A binder for this site on a Lactobacillaceae acetyl-CoA carboxylase has a mixed surface to deal with. A helix exposes aliphatic side chains and a glycine among charged and polar neighbors, and an adjoining loop sets a tryptophan near a glutamate and an arginine. The problem is to cover the nonpolar parts without stripping water from charges that then have no partner.

The target sequence, which may be one domain of the enzyme, is: MTKDLKLMMARLTPLFKRRRQTRYWLSLVNQTYTPAYNFFMNVQPKDQRQRSIPLHSLTNYDLADLETFIGLLRQHTQLTIEYVGFEEMRWPESNRVIQWRPRRDE

The starting nanobody is: EVQLVESGGGLVQPGGSLTLSCAASGFALVSNLMAWYRQAPGKKRELVAAISSSGSLIYMDSVKGRFTISRDNAKNSVYLQMNSLRAEDTAVYYCARLTPFLEERDSWGQGTLVTVSS

Modelled complex:
Amino acid sequence: MTKDLKLMMARLTPLFKRRRQTRYWLSLVNQTYTPAYNFFMNVQPKDQRQRSIPLHSLTNYDLADLETFIGLLRQHTQLTIEYVGFEEMRWPESNRVIQWRPRRDE
Amino acid sequence: EVQLVESGGGLVQPGGSLTLSCAASGFALVSNLMAWYRQAPGKKRELVAAISSSGSLIYMDSVKGRFTISRDNAKNSVYLQMNSLRAEDTAVYYCARLTPFLEERDSWGQGTLVTVSS
């Protein structure tokens, strides 16, 4: 866990350049078919398309360990995390919904 | 009000042992990520040990086998047992409650000083 955090931050830090009119956020993708949690850095200058850059993969596919990892990660970055592939899943310890999915055919 | 109060710091010789305590109030310890951090003069604050909300234990490499984090739910307290202390362990030690949610604040104690000196 501490090695994963160190590696992820080493890749994140040079990419976060705080440019004007540019949005920065993280995506965390739940890859279920080859189990992994994948972090991406998103960079979007105003009126340009988003660029998503791979940061790190957590191959220990355990949601409770992911919840812990995010708690530790927050000591190093305040970037917002967009969750992808966690629809209606809950964090195992906090029991909060991770990602709401918009209803279809309501 | 959430409060974390560390105690048990002091002066100890190399090879000695010390137990740090962190008394929590205003929240239940059992469902929270709790951690010990330390900060030596001129250095960045670093993770020492953590106990996850599920009870999993995390240690930095330099303290594995020497330090033990534990939790006592009845006393709402977290402990750090420090054995085989070295001069490099000299720091202010902080107890923390960490949250994975960016909209929430972490909670930190005031710190307790550990000095390892011959």

All structures and binding outcomes here are computed predictions, and none is measured. Numbering runs sequentially along each chain, with no antibody scheme.

In the starting model, the binder's L33, L47, S52, L98 and P100 lie against the target helix between T68 and Q75. In CDR3, F101 rests on target W91, S94 and R96, the backbone hydrogen-bonds to target R74, and E103 and E104 pair with target R96. Each variant is made from the best design so far, the incumbent.

S53A+D106A removes the hydroxyl from a CDR2 serine that rests on target E93, and the carboxylate from a CDR3 aspartate that hydrogen-bonds to target Q75. Predicted affinity rises, and this variant becomes the incumbent. A53 still lies against E93, A106 only grazes Q75, and binder S54 gains a hydrogen bond to E93. Binder L33 and S52 give up their packing on target L72 and T68, respectively. A better seating of CDR2 around E93 may outweigh the losses, but the two mutations cannot be credited separately.

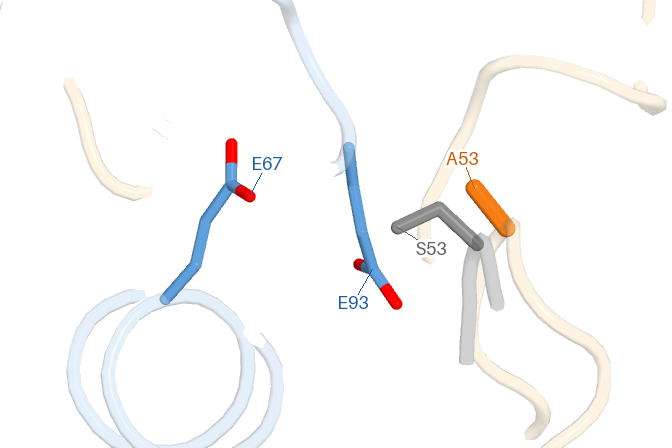
S53A beside target E67 and E93, with the old side chain gray, the new one orange and target residues blue. The close-ups each come from a single predicted structure, whose polar contacts are dashed; a bond that most other predictions lack is treated as absent in the text.

Y59F+P100E changes a CDR2 tyrosine that brushes target T2 and the CDR3 proline that sits on target I70. The variant is a far poorer predicted binder, with no reliable placement on the target. I suspect the glutamate, which brings a charge to a nonpolar contact near target E67, although the pair does not isolate it.

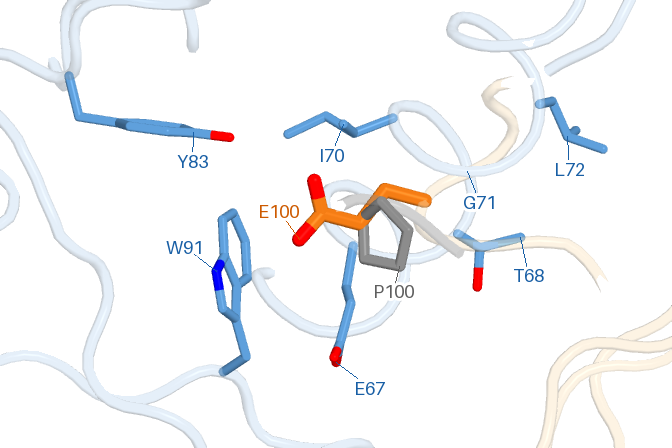
P100E laid onto the incumbent's pose, among target residues including E67, I70, G71 and W91.

In F101Y+A106D, a hydroxyl goes onto the ring that lies against target W91, S94 and R96, and the alanine grazing target Q75 reverts to aspartate. The pair is predicted to impair binding. Y101 keeps the ring contacts and adds hydrogen bonds to target E67 and S94, D106 recovers its bond to Q75, and binder S52 returns to target T68. However, binder S54 loses its hydrogen bonds to target E93, and binder L102 leaves target T80. New polar contacts must repay the cost of displacing water, and these apparently fail to offset what is lost.

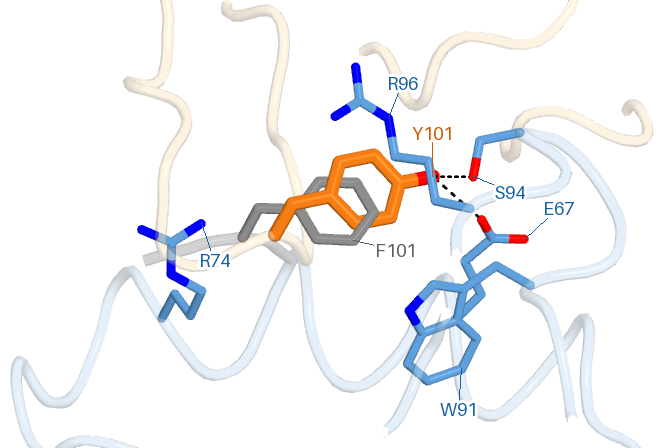
F101Y with target E67, R74, W91, S94 and R96.

A50V enlarges a CDR2 alanine that scarcely reaches target L72. Predicted affinity is essentially unchanged, so the alanine stays. The valine does settle against L72, which suggests that there is room here but little reward for filling it.

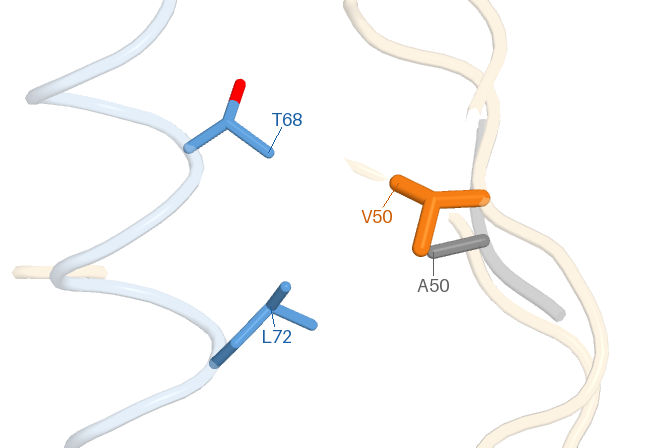
A50V next to target T68 and L72.

L33S+A53Y shortens the CDR1 leucine covering target T68 and G71 and puts a large ring in place of the alanine against target E93. This combination is predicted to destabilize the complex severely, and no dependable pose emerges. Either a lost nonpolar cover on the helix or crowding at E93 could be responsible.

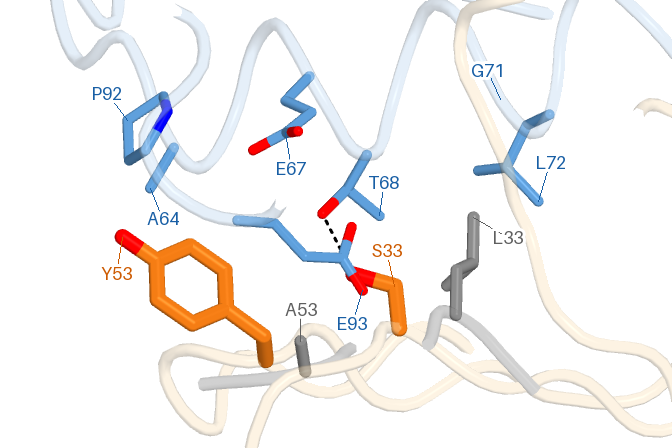
L33S and A53Y, with target residues including T68, G71, L72 and E93.

L33Y alone replaces that same leucine on target T68 and G71 with an aromatic residue. Predicted affinity falls sharply, and the binder's position becomes uncertain. A glycine leaves a shallow hollow on a helix surface, and leucine plausibly fits this one where a longer, rigid tyrosine cannot.

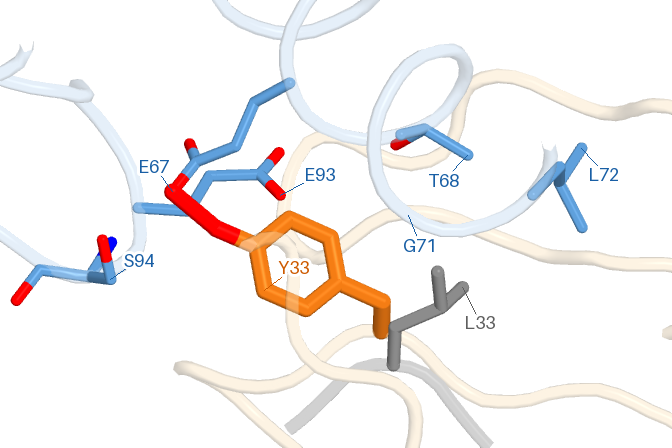
L33Y near target E67, T68, G71, L72, E93 and S94.

F101E exchanges the ring on target W91, S94 and R96 for a carboxylate, at a position whose backbone bonds to target R74. The variant is predicted to bind much more weakly and has no trustworthy bound structure. Nearby arginines might seem to invite an acid, but the likelier need is for a broad nonpolar face against the tryptophan and the flank of R96.

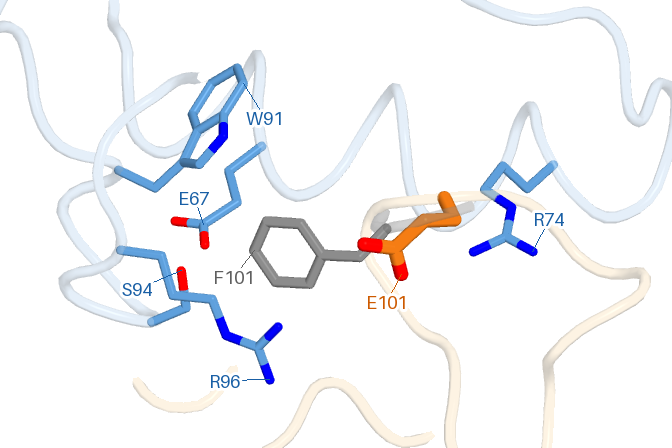
F101E superimposed on the incumbent's pose, with target E67, R74, W91, S94 and R96.

L33H+F101Y puts more polar side chains at both the leucine over target T68 and G71 and the phenylalanine beside target W91. Predicted affinity drops steeply, leaving no pose firm enough to interpret. Since Y101 allows a defined complex when paired with A106D, suspicion falls on the histidine, though both mutations may contribute.

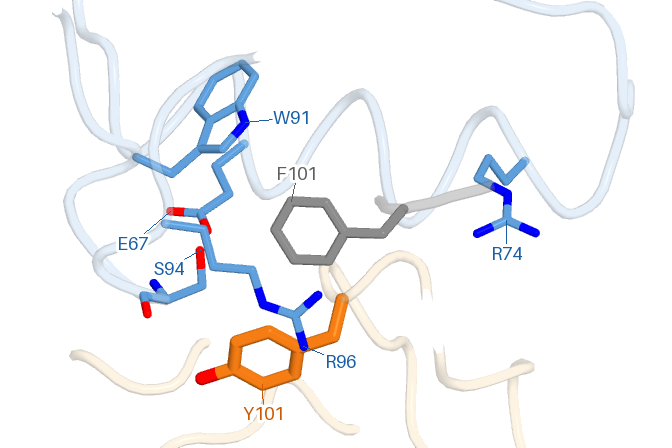
F101Y laid onto the incumbent's pose, surrounded by target E67, R74, W91, S94 and R96.

I58L moves a methyl branch in a CDR2 residue that touches target M1. The result is a far poorer predicted binder. L58 keeps the M1 contact and also reaches target L72, so the contacts do not explain the loss. Isoleucine's preference for extended backbone conformations may matter, but that is conjecture.

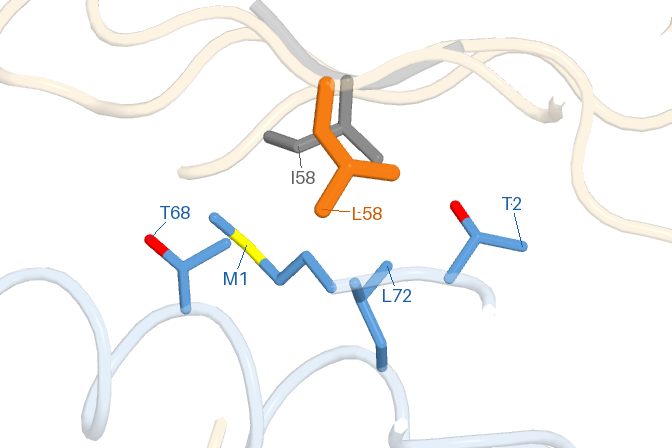
I58L with target M1, T2, T68 and L72.

Near the start of CDR3, L98F alters the leucine that leans on target Q75. The mutation is predicted to impair binding greatly, and the model cannot place the binder with assurance. Both residues are hydrophobic, so shape is the probable issue, with the ring too bulky to lie against the helix.

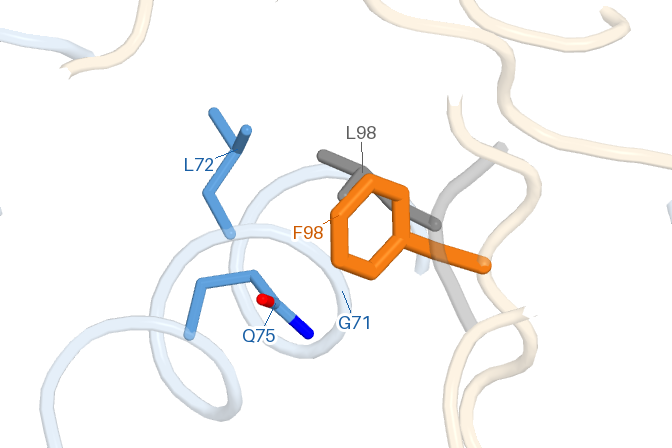
L98F facing target G71, L72 and Q75.

P100L swaps the proline on target I70 for a larger, more flexible aliphatic residue. The variant is predicted to bind about as tightly as the incumbent, which is retained. L100 touches I70 and extends to target E67 and W91. The proline ring thus seems dispensable, and the added contact may just balance the lost backbone rigidity.

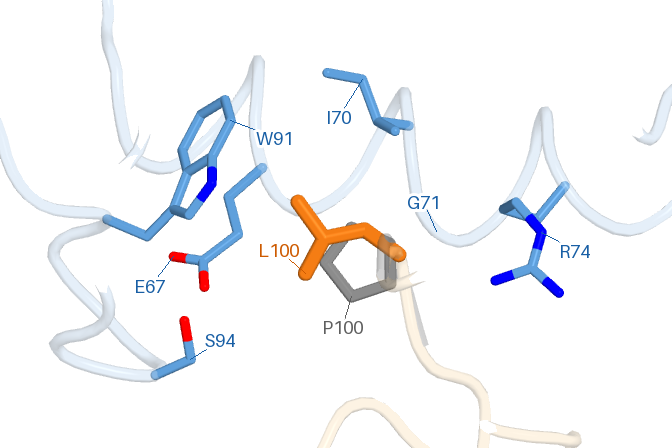
P100L among target E67, I70, G71, R74, W91 and S94.

L102Q+E104D replaces the leucine lying along target R74, Q78 and T80, and shortens a glutamate that pairs with target R96 and makes a backbone hydrogen bond with R74. Predicted affinity holds level, and the pair is not carried forward. D104 preserves both interactions. Q102 stays on T80, makes a backbone hydrogen bond with R74 and bonds to the main chain of target I81. Elsewhere, binder P100 reaches target E67 and binder S54 loses a hydrogen bond to target E93. This part of the interface appears able to trade some packing for polar contacts.

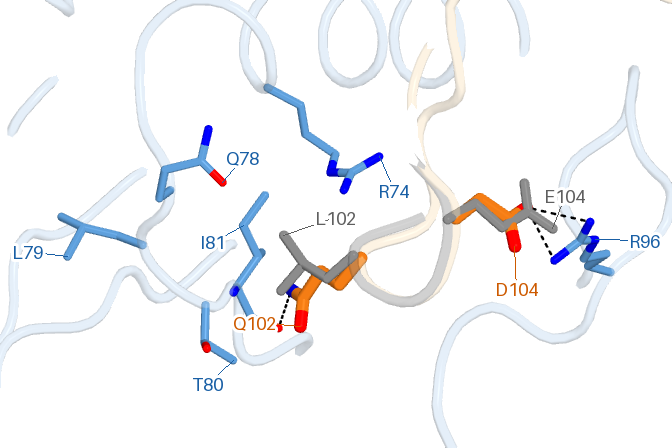
L102Q and E104D with target R74, Q78, L79, T80, I81 and R96.

E103D takes a methylene out of the other glutamate paired with target R96. There is no appreciable change in predicted binding, and the incumbent stands. The aspartate still forms the salt bridge, probably because the long arginine can adapt to either reach.

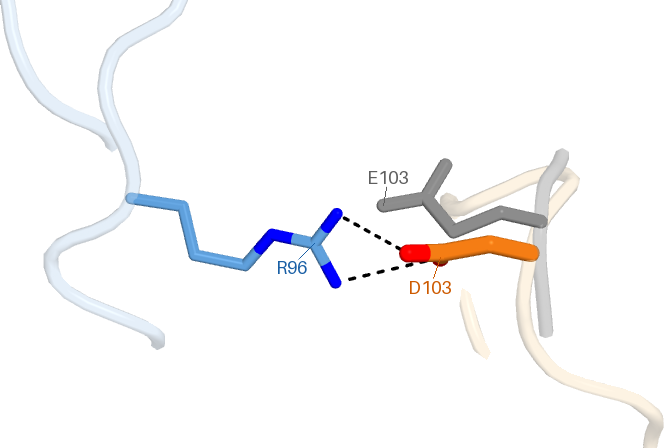
E103D beside target R96.

S52K puts a lysine in place of the CDR2 serine that, in the incumbent, hydrogen-bonds to target E93. It is predicted to destabilize the complex badly, and no clear binding mode remains. The charge is complementary to E93, but a partner already within a serine's reach may leave no room for so long a side chain.

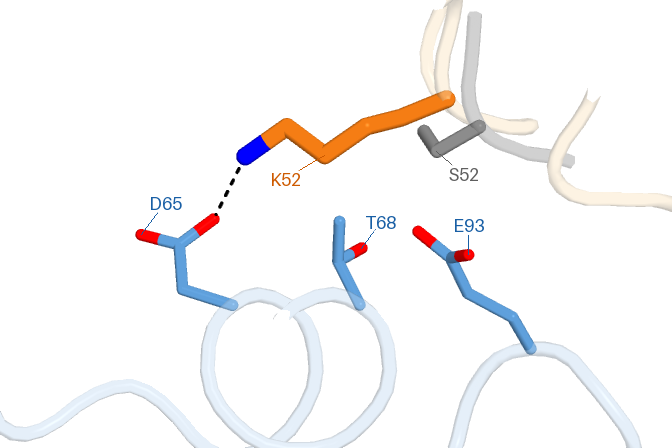
S52K with target D65, T68 and E93.

T99E introduces an acid at a CDR3 threonine whose contact is a backbone hydrogen bond to target R74. Predicted affinity falls a long way, with no credible pose to inspect. Glutamate could in principle make the same backbone bond, so the threonine may be helping to shape the loop. Another negative charge close to binder E103 and E104 could also be unfavorable.

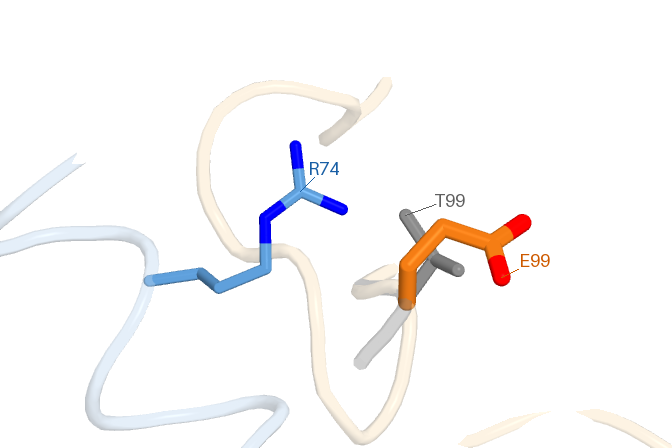
T99E overlaid on the incumbent's pose, near target R74.

P100N gives the proline's place on target I70 to a small polar amide. This variant is predicted to bind far more weakly, and its docking is unresolved. With leucine tolerated here and glutamate part of a much poorer pair, the simplest reading is that position 100 needs a nonpolar side chain.

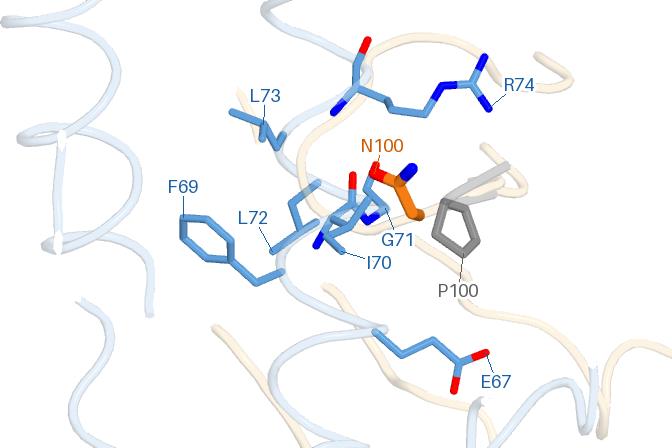
P100N laid onto the incumbent's pose, alongside target residues including E67, I70, G71 and R74.

L29V trims a CDR1 leucine that has no persistent contact with the target. The mutation is predicted to improve binding, and it joins S53A+D106A in the new incumbent. The valine makes no lasting contact either, so the interface offers no explanation, though an indirect effect on the conformation of CDR1 is possible.

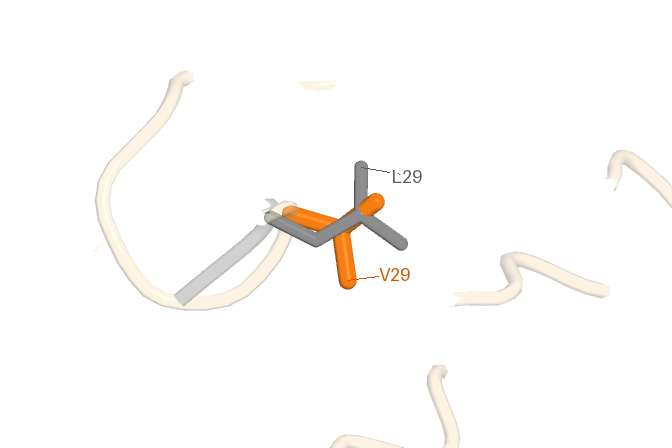
L29V, with no target residue close enough to be drawn.

V30S changes the adjacent valine, which also lacks a stable partner on the target. Predicted affinity rises again, and the serine is kept. It too stays out of regular contact. A small polar residue may suit a solvent-facing loop position better, but the contacts cannot confirm this.

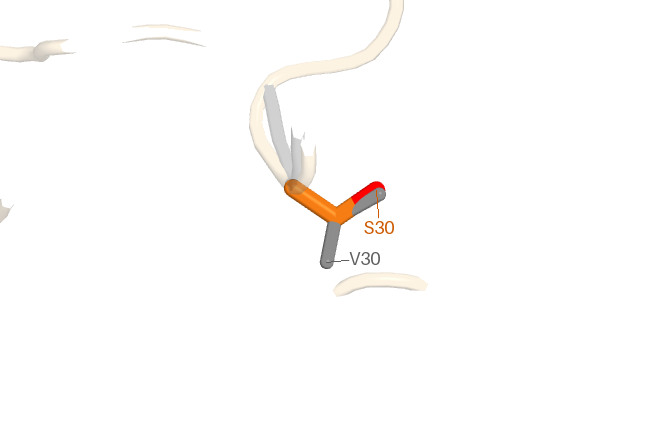
V30S, with no target residue within drawing range.

Y59F+L102I removes the hydroxyl from the tyrosine that skims target T2 and rebranches the leucine now resting on target R74 and T80. The variant is neither a better nor a poorer predicted binder, and it is not adopted. F59 remains marginal at T2, I102 keeps R74 but loses T80, and binder L98 slips off target G71. That Y59F is tolerated in this company strengthens the case against P100E in the earlier pair.

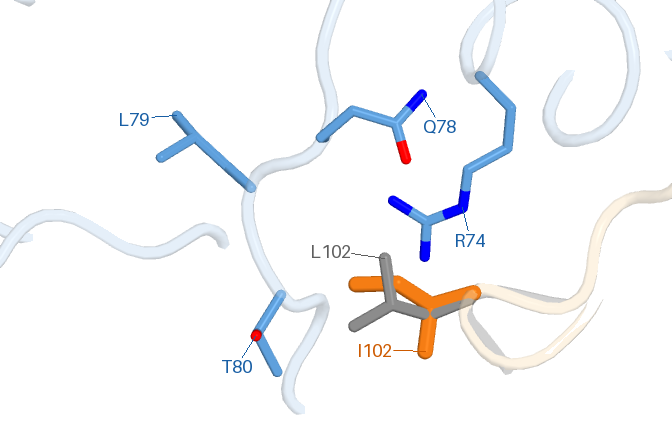
L102I with target R74, Q78, L79 and T80.

The best design of the series carries L29V+V30S+S53A+D106A. It is predicted to bind much more tightly than the start, and its interface is modelled with confidence.

Its sequence is: EVQLVESGGGLVQPGGSLTLSCAASGFAVSSNLMAWYRQAPGKKRELVAAISASGSLIYMDSVKGRFTISRDNAKNSVYLQMNSLRAEDTAVYYCARLTPFLEERASWGQGTLVTVSS

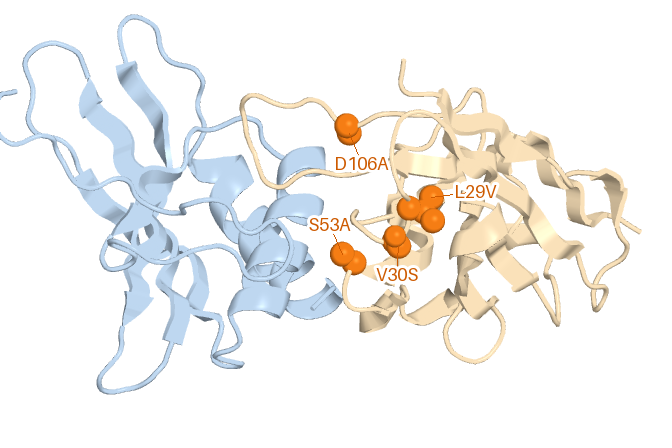
The whole final complex, with the target pale blue, the binder pale orange and the side chains that differ from the start as orange spheres.

The predictions favor a binder that covers the target helix with closely fitted nonpolar side chains. That means leucine at 33 over target T68 and G71, leucine at 98 against G71 and Q75, and proline or leucine at 100 on I70. Phenylalanine at 101 suits the target patch of W91, S94 and R96, and isoleucine is strongly preferred to leucine at 58, beside target M1. The binder's framework completes the cover, with L47 on target L72 and with Y37 and W108 on target Q75, though none of these is varied.

Around that core, the models favor small residues at binder positions 52 to 54 to hydrogen-bond with target E93, threonine at 99, and a CDR3 backbone placed to bond with target R74. Acids at 103 and 104 pair with target R96, and either length appears to serve. Position 102 is fairly permissive, alanine suffices at 106, and valine at 29 and serine at 30 help without steady contact. The predictions argue against aromatic bulk at 33 or 98, lysine at 52, a polar residue at 100, and extra acids at 99 or 101. An opposite charge nearby, or an added contact in the model, is not by itself a reason to expect tighter binding.